# Shaping a minibinder for a 5-nitroimidazole resistance protein

How can a small protein cover oily side chains while satisfying the charged and polar groups beside them? This site on a 5-nitroimidazole antibiotic resistance protein from Lactobacillaceae poses that problem, mixing leucine, methionine and aromatic rings with histidine, glutamate and arginine. All structures and binding outcomes here come from computation, not measurement.

Target sequence: MSKQDTVTDIPTINHVLDQCETIHLGLRDGERVYVVPVHFAYEEHQGHYTFYFHGGPHGRRYELVKKTHYAAFELNSGQQLRDGGSIACNWSANYASVLGEGHVDLLESNQDKLAALKLMMKQYTGRTDFEFPEEHLQYVQVYKLTATELSCRVHRKK

Starting binder, 63 residues with three helices: MARELTPEEKANVVLLWARFLPTDEEYREDVEFARRLEAGDPDALRAFNEWLEDSERRQARRQ

In silico complex, binder last:
């Protein structure tokens, strides 16, 4: 993996993240690893990244987060083949990806849950005018992943 | 003060959030959990109640 593909420019990293629809979480289960895609939102402040996602009060993801409070993650914007004609080695792919890991917290206050859920709707729809009644908010589990490591790679040939 | 939800109400709140930005596996798991709640499955009801109680304890500890 070439250092030339590594991106540290914050606006470029954020642009890549804006094009992603799911985050793929890696959760440790003893010697096993569980990988699960979830929809997400993110925030960036001076190069520090936080991710948000939600889920039901049950299932393997919920239990593993409660046990470990840590996750690895991957996002990508998809791969686009570049036509190389009849010679296979002339074909290439453009892609962008973000890899990382961090600490996962269970959000408790309805105010924190609301902020995260609104950010998710903004990221997916562009809208900020959704209502989340207080009595609904107490019945959702929202997670916050604070990245301790994050790297972005953009591979573009020619 | 908050009143205790009926099994049907518990199922409904699970279904509400199951439809919110789901992935396929998550949706199927949550729909099945809601079905168990609505049917009065004791294990499902206990799991829902324990989750809610844990959440309330964590909120109280923060304050």
């Amino acid at each position: 993996m070439s250092k030339q593909d590594t991106v540290t420019d914050i606006p470029t990293i954020n642009h890549v993240l804006d094009q992603c629809e799911t985050i793929h979480l890696g959760l440790r289960d003893g010697e096993r690893v569980y990988v699960v895609p979830v929809h997400f939102a993110y925030e960036e402040h001076q190069g520090h990244y936080t991710f948000y996602f939600h889920g039901g009060p049950h299932g393997r993801r919920y239990e593993l987060v409660k046990k470990t409070h840590y996750a690895a993650f991957e996002l990508n914007s998809g791969q686009q083949l570049r036509d190389g004609g009849s010679i296979a080695c002339n074909w290439s792919a453009n892609y962008a990806s973000v890899l990382g890991e961090g600490h996962v917290d269970l959000l408790e206050s309805n105010q924190d849950k609301l902020a995260a859920l609104k950010l998710m709707m903004k990221q997916y729809t562009g809208r900020t005018d959704f209502e989340f009644p207080e009595e609904h908010l107490q019945y959702v589990q929202v997670y916050k992943l604070t990245a301790t490591e994050l790297s972005c790679r953009v591979h573009r040939k020619k | 003060m908050a009143r205790e939800l009926t099994p049907e109400e518990k199922a409904n709140v699970v279904l509400l959030w199951a439809r919110f930005l789901p992935t396929d596996e998550e949706y199927r798991e949550d729909v099945e959990f809601a079905r168990r709640l609505e049917a009065g499955d004791p294990d499902a009801l206990r799991a829902f109640n324990e989750w809610l109680e844990d959440s309330e304890r964590r909120q109280a500890r923060r304050q």

Each trial edits the binder and compares it with the reference, the best design so far.

## Helix faces and the central loop

Trial 1. Binder Ser55, in helix 3, hydrogen-bonds to target Glu108. Does the Ser55 to Pro variant retain less affinity than the reference?

Result: Yes, it is predicted to retain less, and no reliable pose emerges. Proline lacks the hydroxyl and probably distorts the helix.

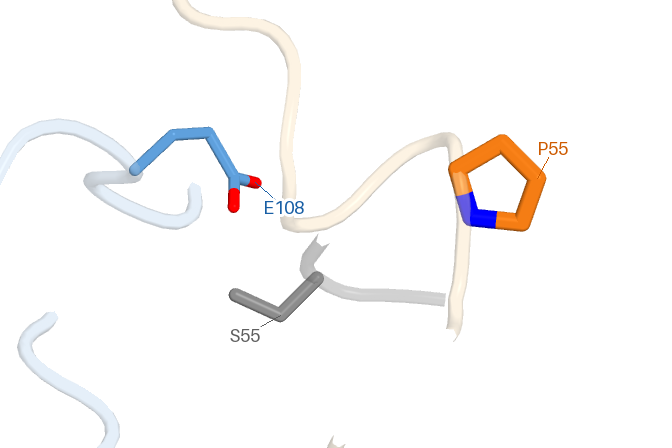
Ser55 to Pro, overlaid on the earlier pose near target Glu108, with the old side chain gray, the new one orange and target residues blue. Here and below, any dashes link polar atoms that lie close in one sampled model; the text goes by what most predictions agree on, which may be fewer bonds.

Trial 2. Binder Trp17, in helix 1, lies against target Leu117, Phe132, His136 and Val140 and hydrogen-bonds to the His136 backbone. After Trp17 to Met, how well does this binder bind?

Result: Less well, by prediction, with its placement uncertain. Methionine offers neither the broad ring nor its hydrogen-bond donor, and either loss may matter.

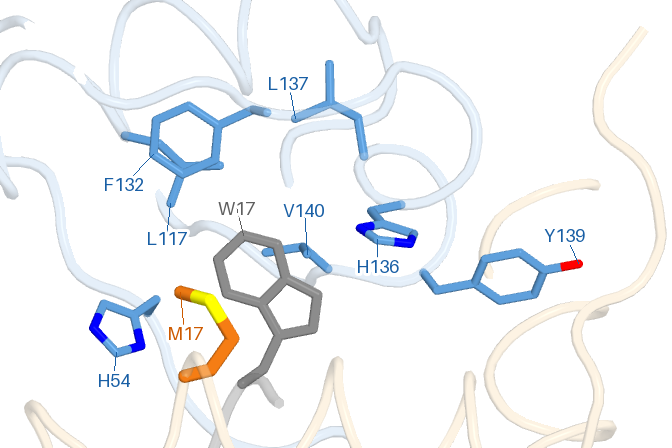
Trp17 to Met, with target Leu117, Phe132, His136 and Val140.

Trial 3. Binder Ala47, in helix 3, has no lasting target contact. Would Ala47 to Leu be a gain or a loss for binding?

Result: A predicted loss. The variant has no dependable pose, and the contacts do not explain why.

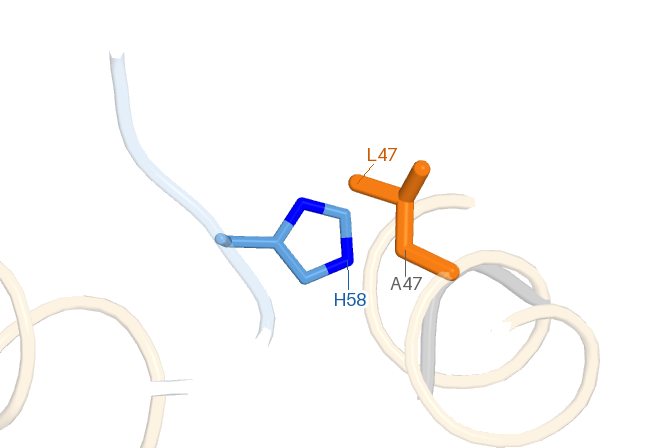
Ala47 to Leu, overlaid on the earlier pose near target His58.

Trial 4. Binder Glu26, in helix 2, forms a salt bridge with target Arg61, while binder Arg62, in helix 3, rests on target Glu108. Do Glu26 to Asp and Arg62 to Tyr disrupt association?

Result: Yes, modelled association is disrupted, and the pose is uncertain. The shorter aspartate may reach its partner poorly, but either edit could be responsible.

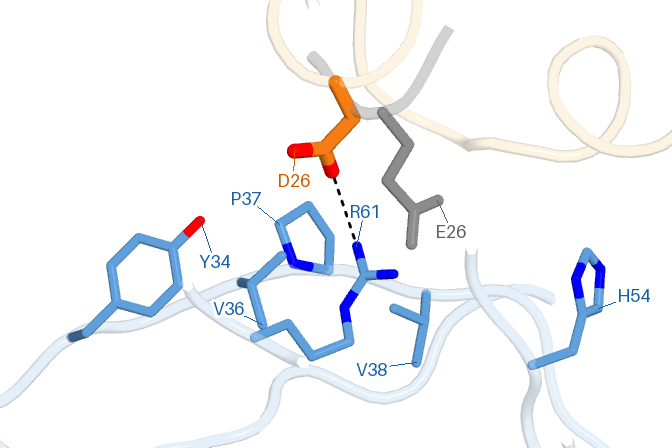
Glu26 to Asp, with target Pro37, Val38 and Arg61.

Trial 5. Binder Phe20, in the loop after helix 1, touches target His54, Leu117, Met121 and Phe132, and its backbone hydrogen-bonds to His54. Does the Phe20 to Leu variant retain less affinity?

Result: No, it is predicted to hold far more and becomes the reference. Leu20 keeps the backbone bond and contact with target His54 and Met121. Binder Trp17 now reaches target Leu137, and the backbone of binder Leu21 hydrogen-bonds to target His39. A smaller hydrophobic side chain may let the loop and its neighbours settle better.

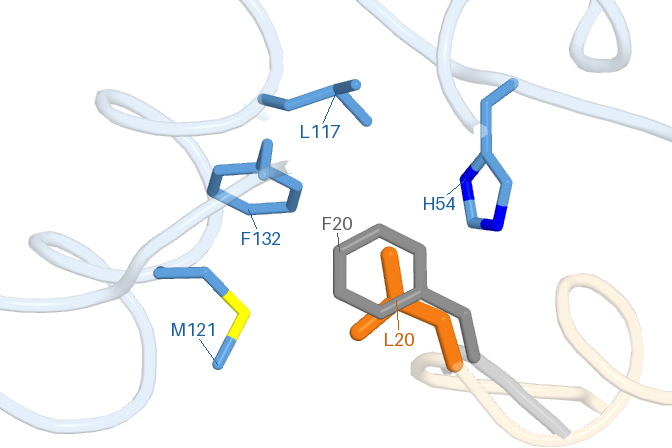
Phe20 to Leu, with target His54, Leu117, Met121 and Phe132.

Trial 6. Binder Leu20 sits against target His54 and Met121, and binder Ala47 now grazes target Pro57. After Leu20 to Ala and Ala47 to Asn, how well does this binder bind?

Result: Far less well, by prediction, with no settled pose. Alanine may leave a gap beneath the loop, although Asn47 could also contribute.

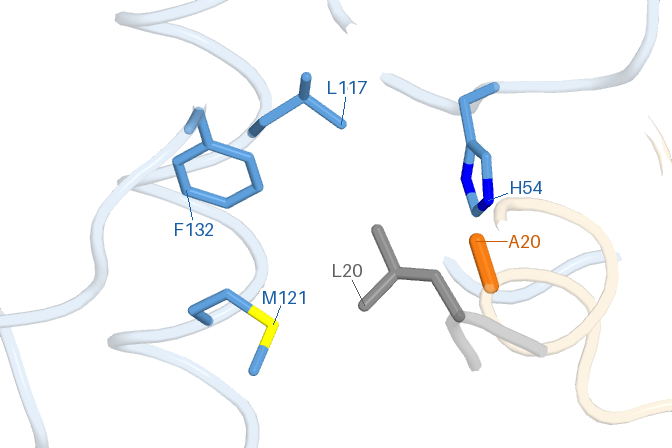
Leu20 to Ala, overlaid on the earlier pose near target His54 and Met121.

Trial 7. Binder Val13 and Leu16, in helix 1, touch target Tyr139 and His136 respectively, and binder Leu20 meets target His54 and Met121. Binder Arg58, in helix 3, touches target Leu106, pairs with Glu108 and hydrogen-bonds to Gln141. Would Val13 to Tyr, Leu16 to Tyr, Leu20 to Glu and Arg58 to Lys be a gain or a loss?

Result: A large predicted loss, with placement unresolved. Burying a charge at position 20 is a plausible cause, but the edits cannot be separated.

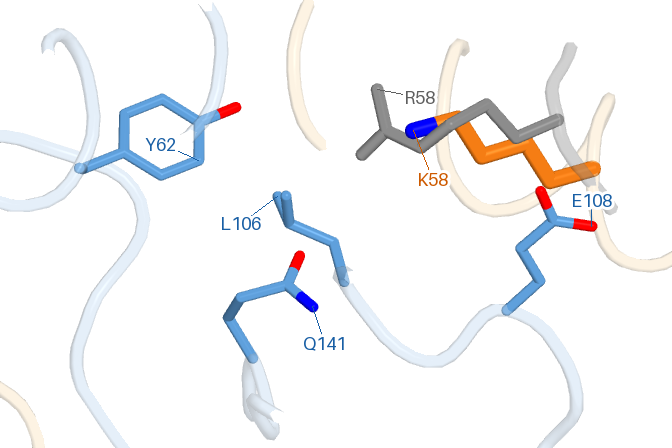
Arg58 to Lys, with target Tyr62, Leu106, Glu108 and Gln141.

## Around target His136, Met121 and Glu108

Trial 8. Binder Leu16 leans on target His136, and binder Gln59, in helix 3, on target Glu108. Do Leu16 to Tyr and Gln59 to His disrupt association?

Result: No, modelled association is promoted, and both edits carry forward. Tyr16 still meets target His136, while His59 touches target Glu108 and Ser109. Either ring may supply a broader contact surface.

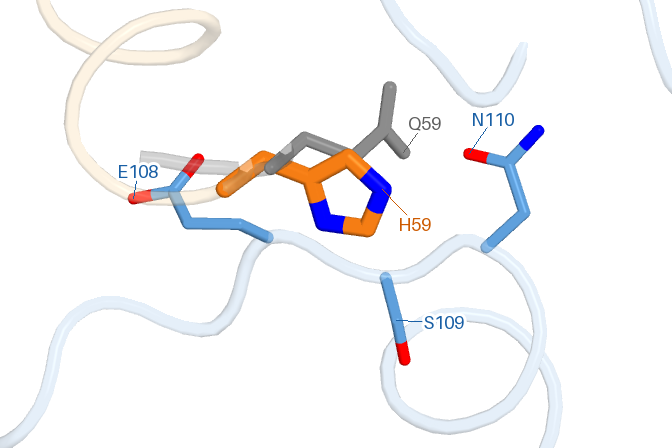
Gln59 to His, with target Glu108, Ser109 and Asn110.

Trial 9. Binder Trp17 nestles among target Leu117, Phe132, His136, Leu137 and Val140, bonding to the His136 backbone. Does the Trp17 to Tyr variant retain less affinity?

Result: Yes, it is predicted to retain far less and has no reliable pose. Since methionine also loses, this pocket seems to need tryptophan's particular shape and ring NH, beyond mere oiliness or aromaticity.

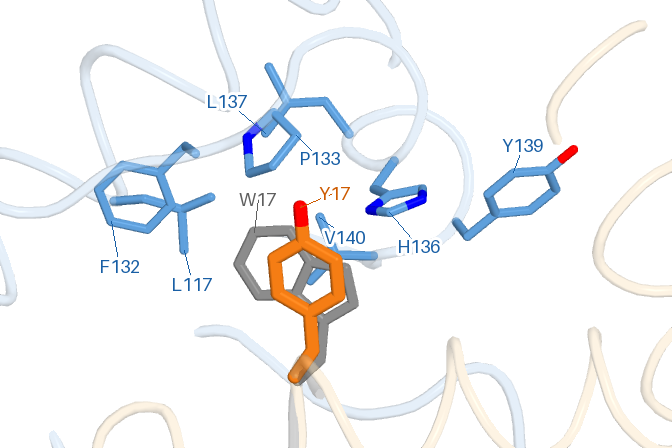
Trp17 to Tyr, with target Leu117, Phe132, His136, Leu137 and Val140.

Trial 10. Binder Leu21, in the loop, touches target His39, Met120, Met121 and Tyr124, and its backbone bonds to His39. After Leu21 to Glu, how well does this binder bind?

Result: It is expected to bind far less well, and its placement is unclear. A carboxylate probably sheds water with little compensation on this largely nonpolar patch.

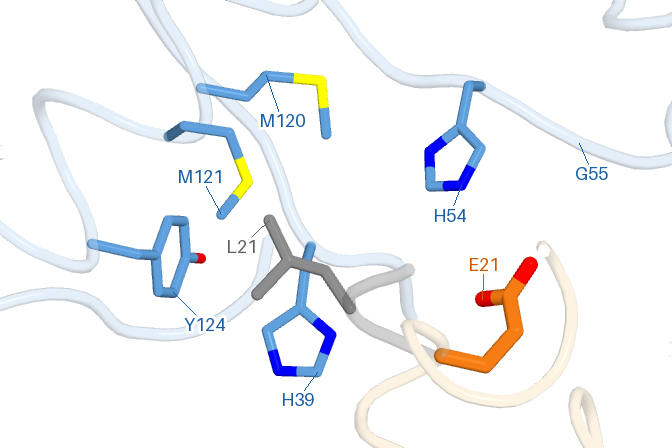
Leu21 to Glu, overlaid on the earlier pose near target His39, Met120, Met121 and Tyr124.

Trial 11. Binder Leu5, ahead of helix 1, covers target Tyr139, while binder Leu20 meets target His54 and Met121. Would Leu5 to Arg and Leu20 to Phe be a gain or a loss?

Result: A large computed loss, without a dependable pose. Restoring phenylalanine probably undoes the gain of trial 5, and replacing the oily Leu5 with a charge may add to the cost.

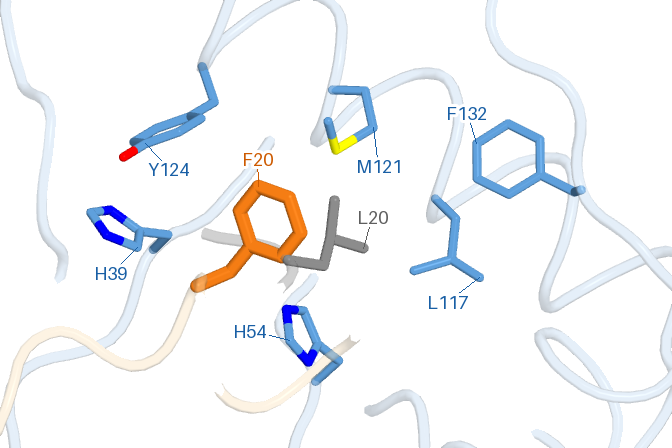
Leu20 to Phe, with target His54, Leu117, Met121 and Phe132.

Trial 12. Binder Tyr16 touches target His136, and binder His59 touches target Glu108 and Ser109. Do Tyr16 to Phe and His59 to Ala disrupt association?

Result: Yes, predicted association is severely disrupted, leaving the pose uncertain. The missing hydroxyl, the missing imidazole or both may be responsible.

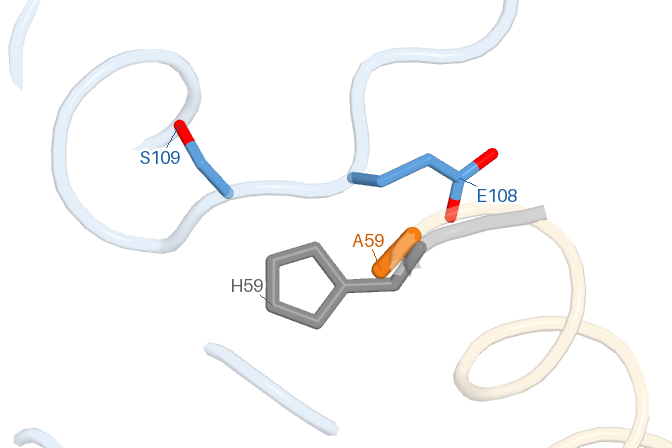
His59 to Ala, with target Glu108 and Ser109.

## Target Tyr139 and the polar rim

Trial 13. Binder Trp51, in helix 3, contacts target Pro57, Tyr62 and Gln138 through Gln141, hydrogen-bonding to Gln141. Does the Trp51 to Phe variant retain less affinity?

Result: No, it is predicted to hold more and becomes the reference. Phe51 loses the hydrogen bond but still touches target Pro57, Tyr62, Tyr139 and Gln141, and binder Trp17 gains contact with target Tyr139. The smaller ring may allow a closer fit.

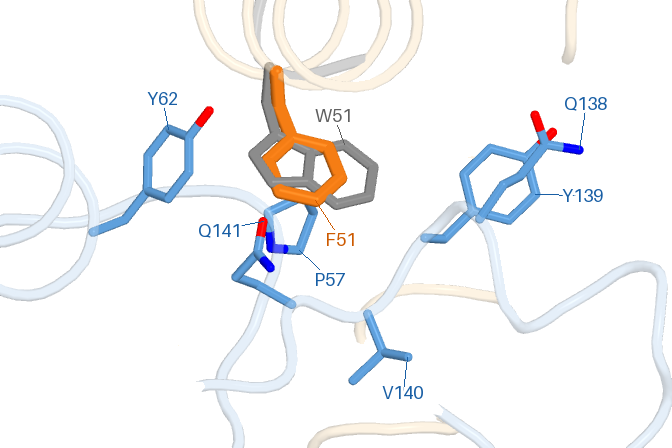
Trp51 to Phe, with target Pro57, Tyr62, Tyr139 and Gln141.

Trial 14. Binder Glu26 touches target Val38 and pairs with target Arg61, while binder His59 lies against target Glu108 and Ser109. After Glu26 to Arg and His59 to Phe, how well does this binder bind?

Result: Far less well, by prediction, with no settled placement. Arg26 probably repels target Arg61, although losing histidine's polar ring could also matter.

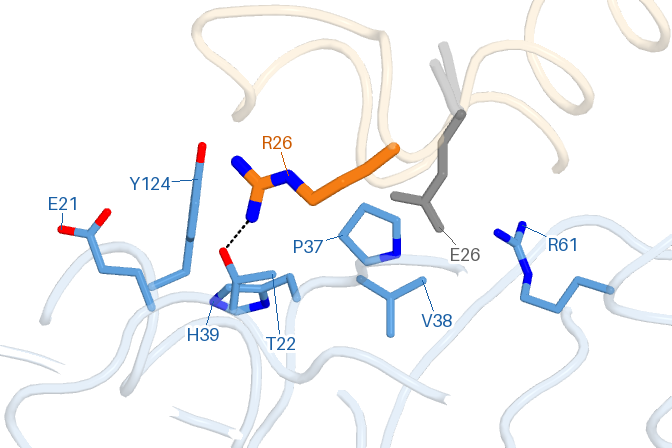
Glu26 to Arg, with target Pro37, Val38 and Arg61.

Trial 15. Binder Asn12 (helix 1) and Glu56 (helix 3) have no lasting target contacts. Binder Pro22 (loop) grazes target His39, and binder Leu52 (helix 3) touches target Gln138 and Tyr139. Would Asn12 to Asp, Pro22 to Gly, Leu52 to Ala and Glu56 to Arg be a gain or a loss?

Result: A predicted gain, and all four carry forward. Arg56 touches and hydrogen-bonds to target Gln138, Ala52 keeps target Tyr139, and contacts at positions 12 and 22 are unchanged.

Elsewhere, binder Leu20 trades packing against target His54 for Phe132, and binder Phe51 reaches target Val140. Binder Ser55 switches its hydrogen bond from target Glu108 to Lys113, and binder Asp54 loses its salt bridge to target Lys66. Helix 3 may be settling differently, but no single edit can take the credit.

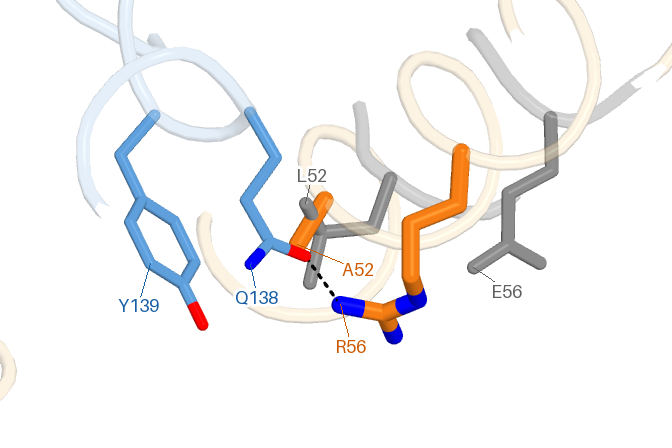
Leu52 to Ala and Glu56 to Arg, with target Gln138 and Tyr139.

Trial 16. Binder Arg62 now touches target Glu108 and Ser109, forming a salt bridge with Glu108. Does Arg62 to Lys disrupt association?

Result: No, modelled association is essentially unaffected, and the reference keeps Arg62. Lysine touches both residues without the salt bridge, suggesting that this bridge adds little.

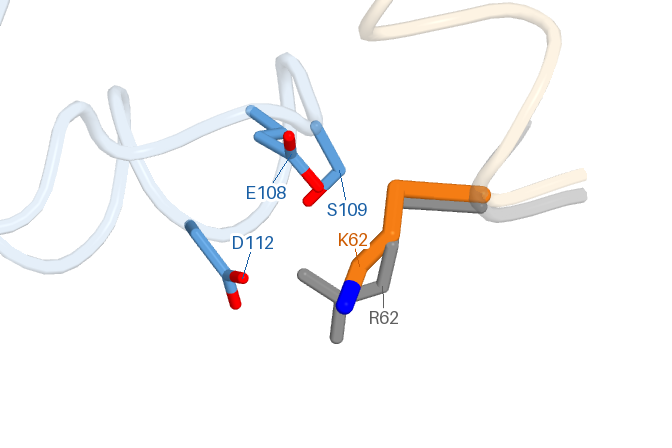
Arg62 to Lys, with target Glu108, Ser109 and Asp112.

Trial 17. In helix 2, binder Glu29 grazes target His58 and binder Phe33 rests against it. In helix 3, binder Phe48 touches target Pro57 and Tyr139, and binder His59 now touches target Asn110 and bonds to its backbone. Does a variant with Glu29 to His, Phe33 to Gln, Phe48 to Tyr and His59 to Tyr retain less affinity?

Result: Yes, it is predicted to retain far less, with no reliable pose. Lost aromatic packing, a buried hydroxyl or a broken hydrogen bond could each contribute.

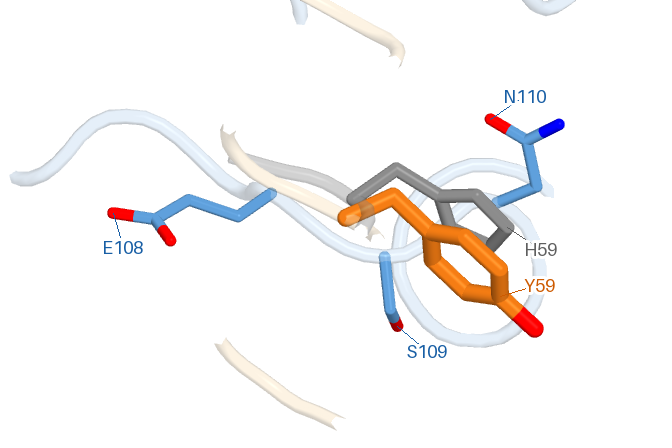
His59 to Tyr, with target Glu108, Ser109 and Asn110.

## The whole interface

The best design comes from trial 15 and is predicted to bind far better than the start. It carries Asn12 to Asp, Leu16 to Tyr, Phe20 to Leu, Pro22 to Gly, Trp51 to Phe, Leu52 to Ala, Glu56 to Arg and Gln59 to His.

Final sequence: MARELTPEEKADVVLYWARLLGTDEEYREDVEFARRLEAGDPDALRAFNEFAEDSRRRHARRQ

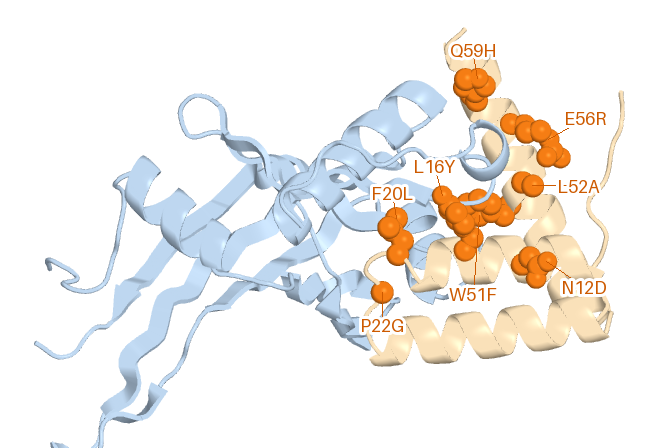
The final complex, with the target pale blue, the binder pale orange and side chains that differ from the start as orange spheres.

The predictions favor a hydrophobic centre built from carefully sized side chains. Single edits support binder Trp17 by target Phe132 and His136, binder Leu20 and Leu21 around target Met121, and binder Phe51 by target Pro57 and Tyr139. At positions 20 and 51, these outperform the larger starting residues.

At the rim, they favor binder Glu26 opposite target Arg61, along with the hydrogen-bonding side chains of binder Tyr16, Arg56 and His59, although this evidence comes from combined edits. Binder position 62 accepts arginine or lysine.

They disfavor methionine or tyrosine at binder position 17, a carboxylate at 21, leucine at 47 and proline at 55. Less certainly, they also argue against a tiny or charged residue at 20 and against shortening Glu26 or reversing its charge.